Client: The target is a CBS domain-containing protein from Bacillota: MNILVLLIPKSQVEFVEDTFTIRQTIEKMSHHHYSAIPVINGKGEYVGTIKEGDLLWYIKENCDLNYKNAEHICIKEINRIKDNIAINSRQTVEELLDLSMEQNFIPVVDDFNHFIGIVTRKSIIKYLIKNKN

The starting binder is an antibody Fv: VH: QVQLQQSGAELVKPGASVKLSCKASGYTFTSFFINWVRQRPEQGLEWIGWINPASGKTQYNEKFKGKATLTTDTSSSTAYMQLSRLTSEDSAVYFCARKDSFNNEVYWGQGTLVTVSA VL: DIVMTQSPATLSVTPGDRVSLSCRASQSIVGYVHWYQQKSHESPRLLIKYYSQRASGIPSRFSGSGSGSDFTLSINSVEPEDVGVYYCQNVKDGAWTFGAGTKLELK

In silico complex, binder last:
Amino acid sequence: MNILVLLIPKSQVEFVEDTFTIRQTIEKMSHHHYSAIPVINGKGEYVGTIKEGDLLWYIKENCDLNYKNAEHICIKEINRIKDNIAINSRQTVEELLDLSMEQNFIPVVDDFNHFIGIVTRKSIIKYLIKNKN
Amino acid sequence: QVQLQQSGAELVKPGASVKLSCKASGYTFTSFFINWVRQRPEQGLEWIGWINPASGKTQYNEKFKGKATLTTDTSSSTAYMQLSRLTSEDSAVYFCARKDSFNNEVYWGQGTLVTVSA
Amino acid sequence: DIVMTQSPATLSVTPGDRVSLSCRASQSIVGYVHWYQQKSHESPRLLIKYYSQRASGIPSRFSGSGSGSDFTLSINSVEPEDVGVYYCQNVKDGAWTFGAGTKLELK
């Protein structure tokens, strides 16, 4: 099975750039009701995942974070506990399924780590339901 | 651009304490944890612990509790590790390291050699 | 506590050889495995992040694979400059766990 059959392409995915501030990231996540969002850099490479928990932990550990400070702090400057692991389109379906047990979405990248889209747990389940016999 | 500059080599006697420094530059010091790693001669890497410069919060490898104490001075962007009650088993190179959140790179200091000798 | 077991302890090679270095975790760790190279008298250098992704500037002859608790670093065609010690690392809840390392040396 080709992983690309399950791909939600980059053009249909909400993501943020690594130059986004905390405020810009929160606004984009809240607008789409996302608990986690992929991050790319200026070269189009996948560099990590921001989760609401990462932002909450940053605020908890940095008592001085407020609305004004959130406009000046780039998401590059926050420590993240756990990034979603990306998969290359050439990797096996077994690797994809293993990741899906731990991640709601799996970023998909090319050989140069350029972000090309995601696979969701939902799309995997839909495919498996459609193809059961 | 991110640089971690560690203090120079130390020669100390058994039973003494030593305080090693790790000066950070090229980034916002309080935004990232500083990790410390030990490497004894011809042995592998051993994680000692981390410190969050923003809060002073720490986590230690159980093996190093009571041996290592991590602190920071945010005004000088410097992390410190104090090693107490030194024995010959503590002779090693000690590294500080900062993890880059977005490229998942680790920025290592150059290491500090500590030699414990009577 | 997670234990990372690397094998072999030492690997003697000839330039051009294809080699594989093994790292096994005491329990499933998904893909939160990183690989480092340390040359003599140097700080460690990240090679592979998240079990399979090459770090910036790492030559394509290095690759990583695995799943669950078993992970492999592969060097497709060893070069003399690849001499050094290779460590696998797991990060869980902020704690770093290293394997004991595999020493790669020339015959």

How does it sit?

Consultant: The structures, and every verdict on whether binding strengthens, weakens or stays level, are computed rather than measured. Numbering runs sequentially along each chain, with no antibody scheme. Binder residues are marked heavy or light; all others are the target's.

Heavy Thr28, Ser31 and Phe32 gather around target Glu77, and heavy Ser55 hydrogen-bonds to target Glu61. Heavy Ser101 bonds to target Ile78 and Arg80, while heavy Phe102 nestles among target Asp18, Val39, Val47, Ile75, Lys76 and Arg80. Light Tyr32, Tyr50 and Tyr51 surround target Ile85, and light Val30 meets target Glu102.

Client: Choose one label for heavy Ser31 to Ile with light Tyr51 to Arg: beneficial, detrimental or neutral.

Consultant: Strongly detrimental, by prediction. Heavy Ser31, in CDR-H1, bonds to target Glu77's backbone; light Tyr51, in CDR-L2, covers target Ile85 and bonds to Gln91 and Glu95. The mutant has no reliable placement, and neither mutation can be blamed alone.

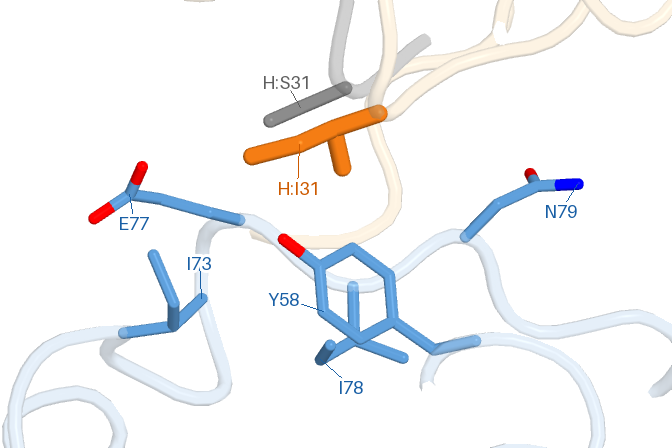
Heavy Ser31 to Ile, old side chain gray and new orange, with target Tyr58, Glu77 and Asn79 in blue. Here and below, any dashes link polar atoms that lie close in one sampled model; a bond that most other predictions lack is treated as absent in the text.

Client: Is heavy Lys57 to Arg a gain-of-affinity substitution?

Consultant: No, predicted affinity is essentially unchanged. This CDR-H2 lysine only grazes target Glu61, whereas arginine forms a salt bridge, perhaps too exposed to water to add much. The lysine stays.

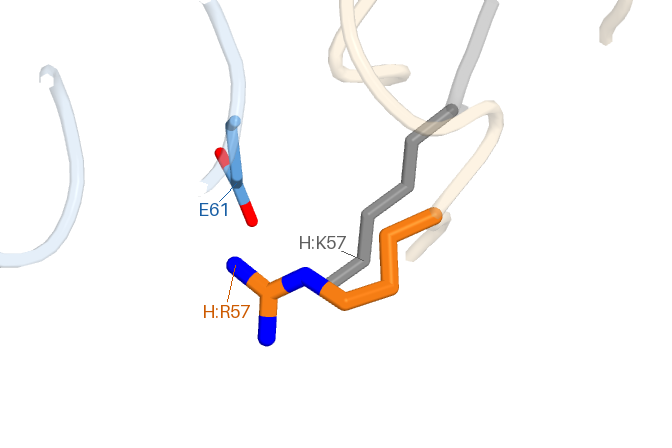
Heavy Lys57 to Arg beside target Glu61.

Client: How do heavy Ser31 to Thr and Ser101 to Gly, with light Tyr32 to Ile and Tyr50 to Phe, alter the interaction?

Consultant: The modelled interaction is greatly diminished, with no dependable pose. Glycine in CDR-H3 lacks the hydroxyl that bonds to target Ile78's backbone, and both light mutations remove hydroxyls that bond to target Asp83. Any of these losses could matter.

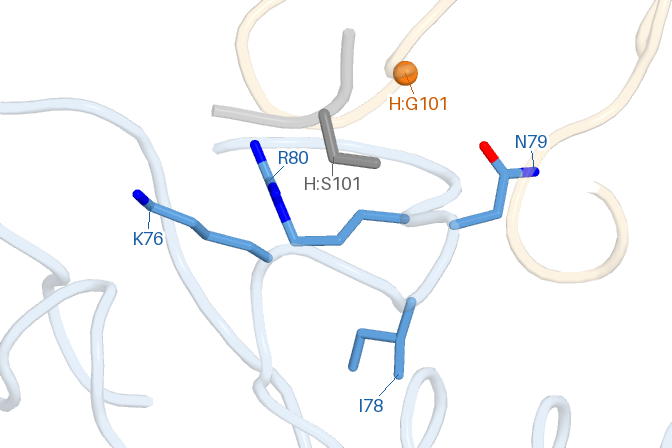
Heavy Ser101 to Gly, overlaid on the earlier pose, with target Ile78, Asn79 and Arg80.

Client: Describe the affinity change from heavy Ser31 to Asp, Ser55 to Glu and Phe102 to His, plus light Tyr50 to Met.

Consultant: Predicted affinity falls steeply, and the binder's placement becomes uncertain. Acids replace the serines facing target Glu77 and Glu61, plausibly causing repulsion. Histidine is also more polar than the ring it replaces against target Val47 and Ile75, and methionine cannot keep the bond to Asp83.

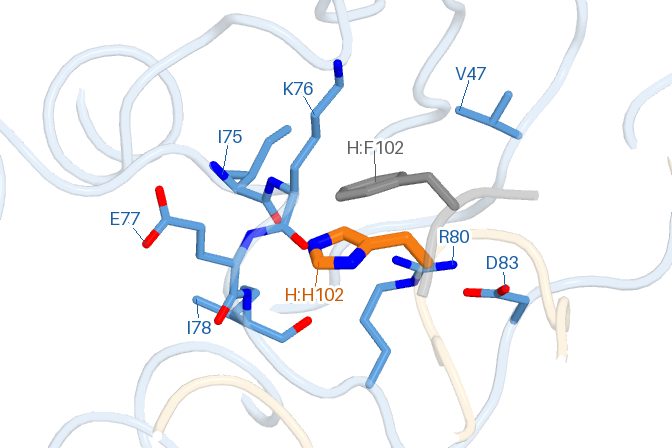
Heavy Phe102 to His, overlaid on the earlier pose, with target Val47, Ile75 and Arg80.

Client: Tell me plainly whether light Tyr32 to Leu helps or harms.

Consultant: It harms predicted binding badly, leaving no trustworthy pose. This CDR-L1 tyrosine lies against target Lys82 and Ile85 and bonds to Asp83's backbone. Since it changes alone, hydrophobicity appears insufficient here: the ring, the hydroxyl or both probably matter.

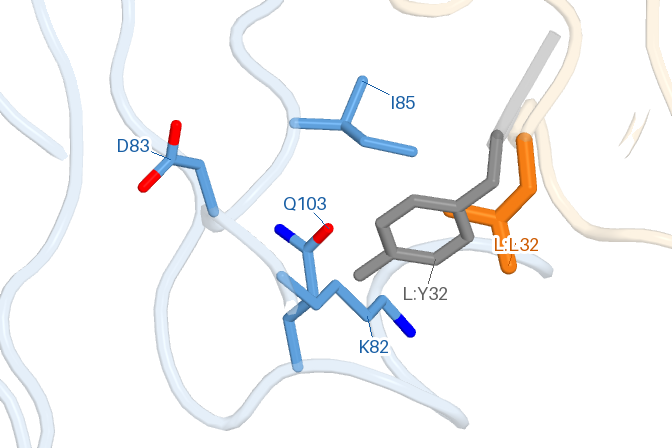
Light Tyr32 to Leu with target Lys82, Asp83 and Ile85.

Client: Which label fits heavy Phe33 to Asp, Lys57 to Ala and Phe102 to Tyr, with light Tyr32 to Glu?

Consultant: Severely detrimental in the prediction, which settles on no pose. Heavy Phe33 and Lys57 have only glancing contacts to lose. Replacing light Tyr32 with an acid near target Asp83 might suffice, although the added hydroxyl at heavy 102 could contribute.

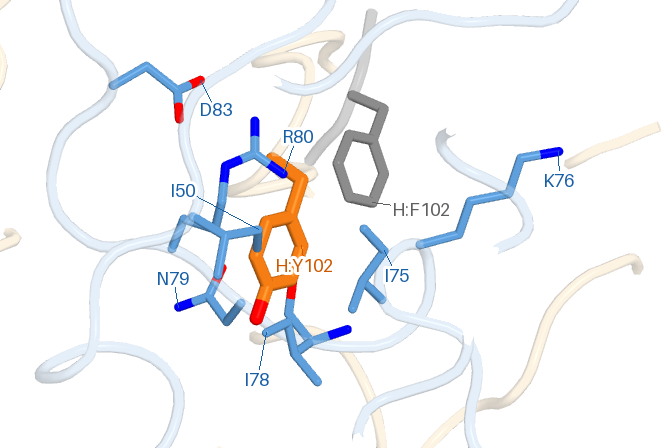
Heavy Phe102 to Tyr, overlaid on the earlier pose, with target Ile75, Lys76 and Arg80.

Client: Do heavy Thr28 to Asn, Phe32 to Asp and Ser101 to Leu, with light Tyr50 to His, gain affinity?

Consultant: No, they sharply reduce predicted affinity, and no convincing complex emerges. An acid replaces the ring against target Glu77, leucine cannot make serine's bond to Ile78, and the partners of Glu77 and Asp83 change shape. Their effects are inseparable. The start remains the best design so far.

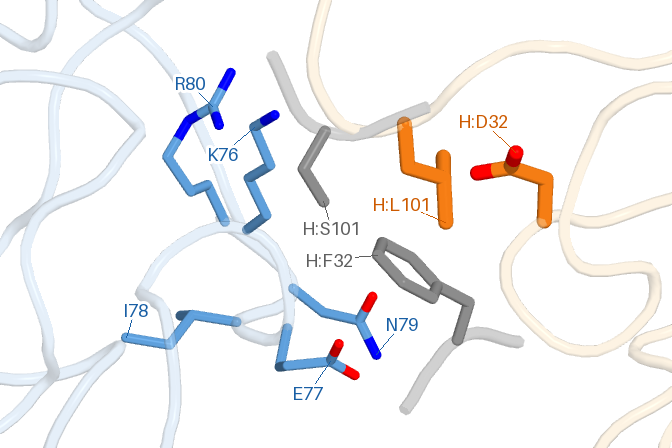
Heavy Ser101 to Leu and Phe32 to Asp with target Lys76 through Arg80.

Client: State how heavy Asn52 to Tyr alters the interaction.

Consultant: The predicted interaction is enhanced. The CDR-H2 asparagine scarcely reaches target Glu61; tyrosine rests against Trp57 and Glu61 and bonds to Asn62, so its greater reach probably helps. Heavy Phe33 also gains contact with target Trp57, and heavy Asn104 bonds to target Val47's backbone, though heavy Phe102 leaves target Arg80. This becomes the best design so far.

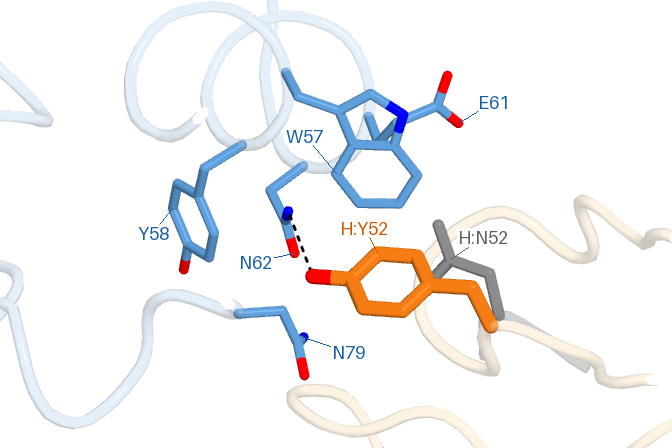
Heavy Asn52 to Tyr with target Trp57, Glu61 and Asn62.

Client: From there, what happens to affinity with heavy Phe33 to Tyr and light Tyr32 to Phe, Tyr50 to Phe and Tyr51 to Gly?

Consultant: Predicted affinity falls. The binder docks differently, with heavy 33, in CDR-H1, moving from target Trp57 and Asn79 to Glu27, His31 and His32. All three light positions lose their hold around target Ile85, possibly for want of their hydrogen bonds.

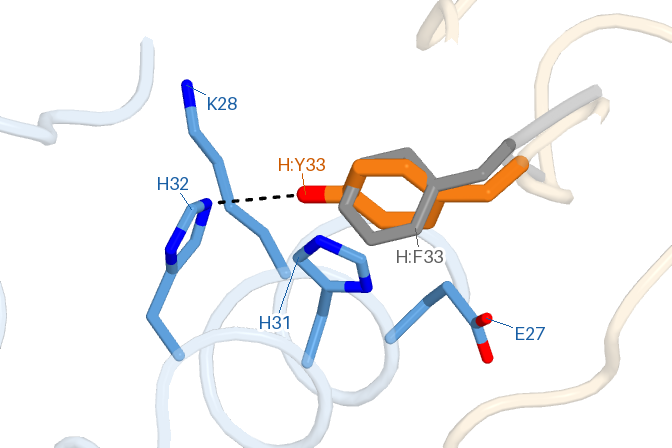
Heavy Phe33 to Tyr, the old binder overlaid on the new pose, with target Glu27, His31 and His32.

Client: Does heavy Phe33 to Tyr alone help or harm?

Consultant: It harms modelled binding greatly. The pose shifts, and the ring trades target Trp57 and Asn79 for Lys28 and His31. Heavy Ser31 and Ser55 lose their packing too. The extra hydroxyl seems poorly accommodated in this particular design.

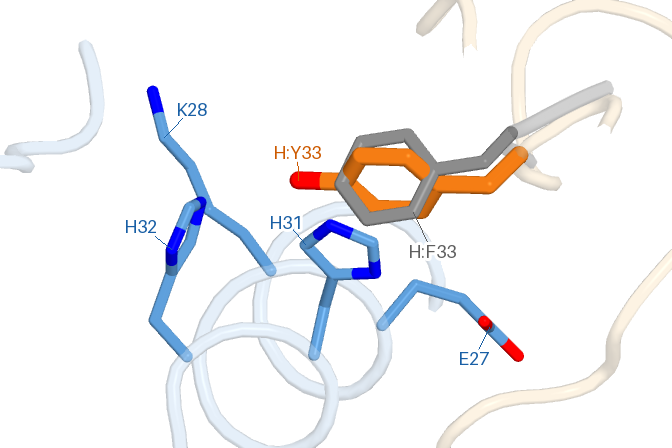
Heavy Phe33 to Tyr, the old binder overlaid on the new pose, with target Lys28 and His31.

Client: How would you label heavy Ser31 to Ala with heavy Phe102 to Met?

Consultant: Neutral, as computed. Alanine loses a hydrogen bond to target Glu77 but still touches it and keeps the backbone bond to Asn79. Methionine retains target Asp18, Val47 and Lys76 while losing Ile75, suggesting a flexible hydrophobic chain can stand in for the ring. Neither is kept.

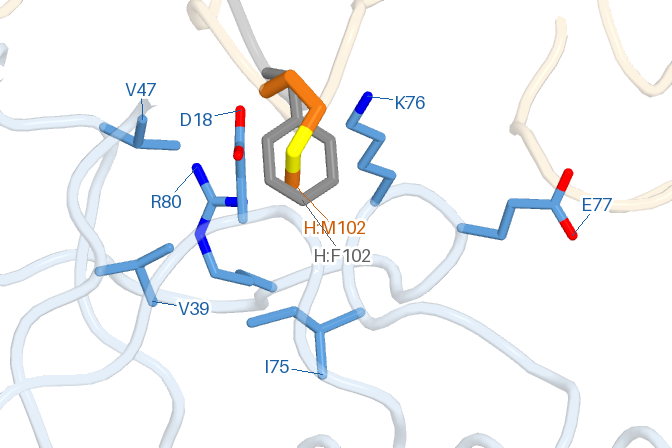
Heavy Phe102 to Met with target Asp18, Val47, Ile75 and Lys76.

Client: Is affinity gained from heavy Ser31 to Glu with light Val30 to Ile, Tyr32 to Ile and Tyr51 to His?

Consultant: No, expected affinity drops a long way, without a credible pose. Two tyrosines around target Ile85 disappear, an acid is introduced beside Glu77, and the side chain against Glu102 grows. Losing light Tyr32 is a likely contributor, given the leucine result.

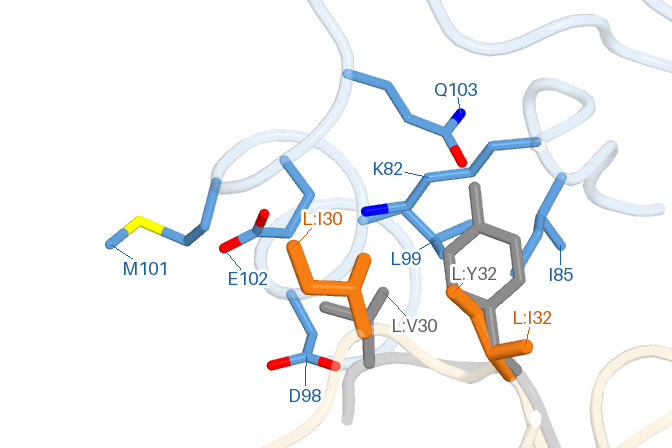
Light Tyr32 to Ile and Val30 to Ile, overlaid on the earlier pose, with target Lys82, Ile85 and Glu102.

Client: What does heavy Ser31 to Gln do to the interaction?

Consultant: It leaves the predicted strength about the same. Glutamine gives up target Glu77 and Asn79 for a bond to Asn62, while heavy Phe32 settles against target Glu77. The exchange apparently balances, and serine stays.

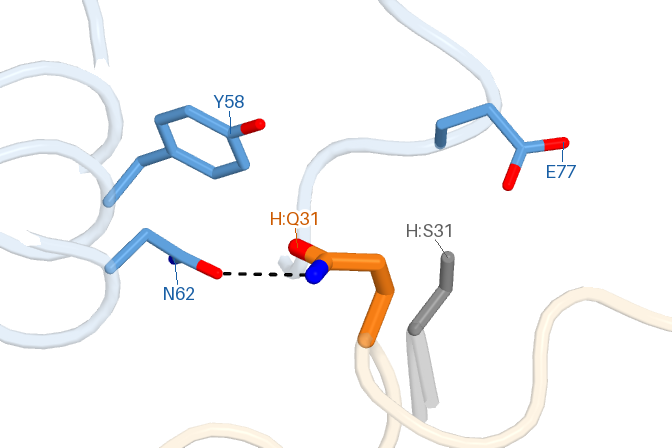
Heavy Ser31 to Gln with target Tyr58, Asn62 and Glu77.

Client: Describe the affinity change from heavy Phe33 to Tyr with light Val33 to Ile, Ser52 to Leu and Lys92 to Tyr.

Consultant: Predicted affinity rises. In CDR-L2, light Ser52 merely brushes target Gln91, whereas leucine lies against Ile87 and Asn88. In CDR-L3, light 92 goes from no lasting contact to packing against target Lys82 and bonding to it through its own backbone. Light 33 stays off the target, and heavy Tyr33 keeps target Asn79 but loses Trp57.

The added light-chain packing may explain why heavy Tyr33 is now tolerated, but no single mutation earns the credit. All four carry forward.

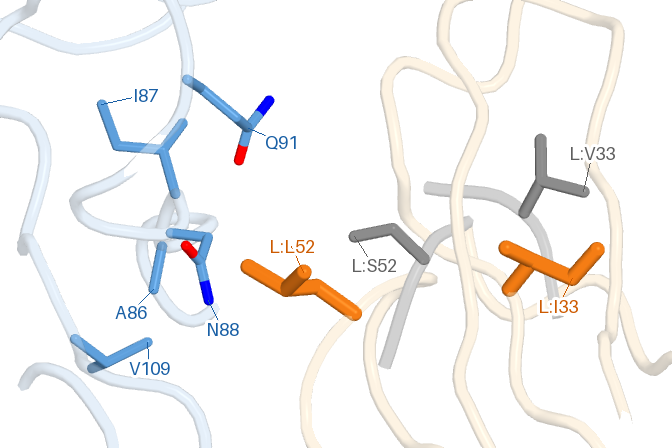
Light Ser52 to Leu and Val33 to Ile with target Ile87, Asn88 and Gln91.

Client: Plainly, do light Gly94 to Lys and Trp96 to Tyr help or harm?

Consultant: They help predicted binding, and both are kept. Neither CDR-L3 position holds the target before or after. Heavy Phe102 gains contact with target Ile75, while heavy Ser101 and light Tyr92 lose hydrogen bonds to target Asn79 and Lys82, respectively. The contacts do not explain the gain.

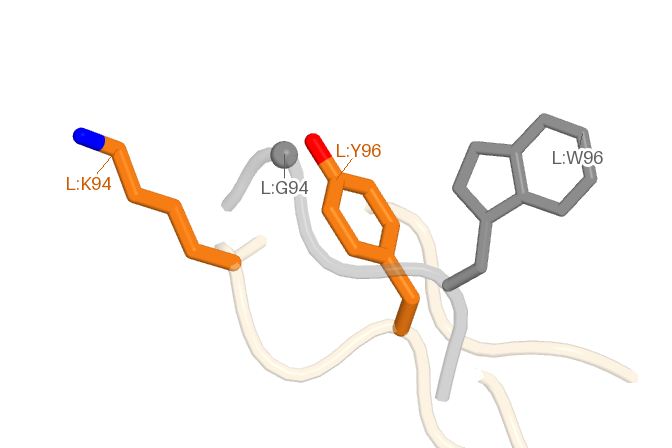
Light Gly94 to Lys and Trp96 to Tyr, with no target residue near enough to draw.

Client: Which design is best overall?

Consultant: That one, predicted to bind far better than the start, with a confidently modelled interface. It carries heavy Tyr33 and Tyr52 and light Ile33, Leu52, Tyr92, Lys94 and Tyr96: VH: QVQLQQSGAELVKPGASVKLSCKASGYTFTSFYINWVRQRPEQGLEWIGWIYPASGKTQYNEKFKGKATLTTDTSSSTAYMQLSRLTSEDSAVYFCARKDSFNNEVYWGQGTLVTVSA VL: DIVMTQSPATLSVTPGDRVSLSCRASQSIVGYIHWYQQKSHESPRLLIKYYLQRASGIPSRFSGSGSGSDFTLSINSVEPEDVGVYYCQNVYDKAYTFGAGTKLELK

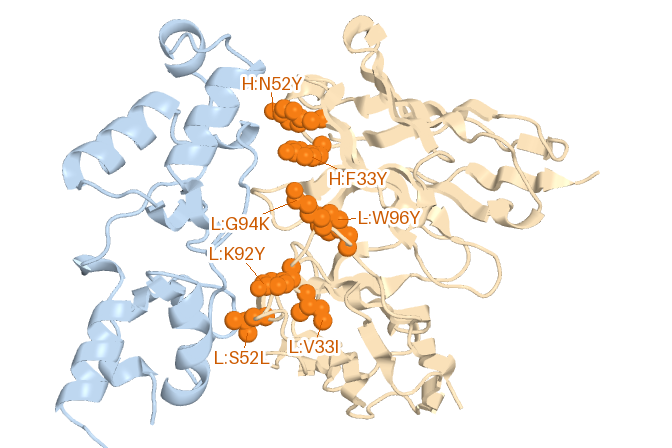
The final complex, target pale blue and binder pale orange, with side chains that differ from the start as orange spheres.

Client: What does this target want from a binder?

Consultant: The predictions favor tyrosines that both pack and hydrogen-bond: light 32, 50 and 51 around target Asp83 and Ile85, and heavy 52 against target Glu61 and Asn62. Single mutations support light Tyr32 and heavy Tyr52 most directly. They also favor a large hydrophobic residue, Phe or Met, at heavy 102 against target Val47 and, on grouped evidence only, serine at heavy 101, leucine at light 52 and tyrosine at light 92. Heavy Thr28 and Phe32 hold target Glu77, while heavy 31 accepts Ser, Ala or Gln.

They argue against replacing light Tyr32 or introducing heavy Tyr33 alone. More tentatively, they disfavor stripping the hydroxyls that reach target Asp83, and placing acids opposite target Glu61, Glu77 or Asp83.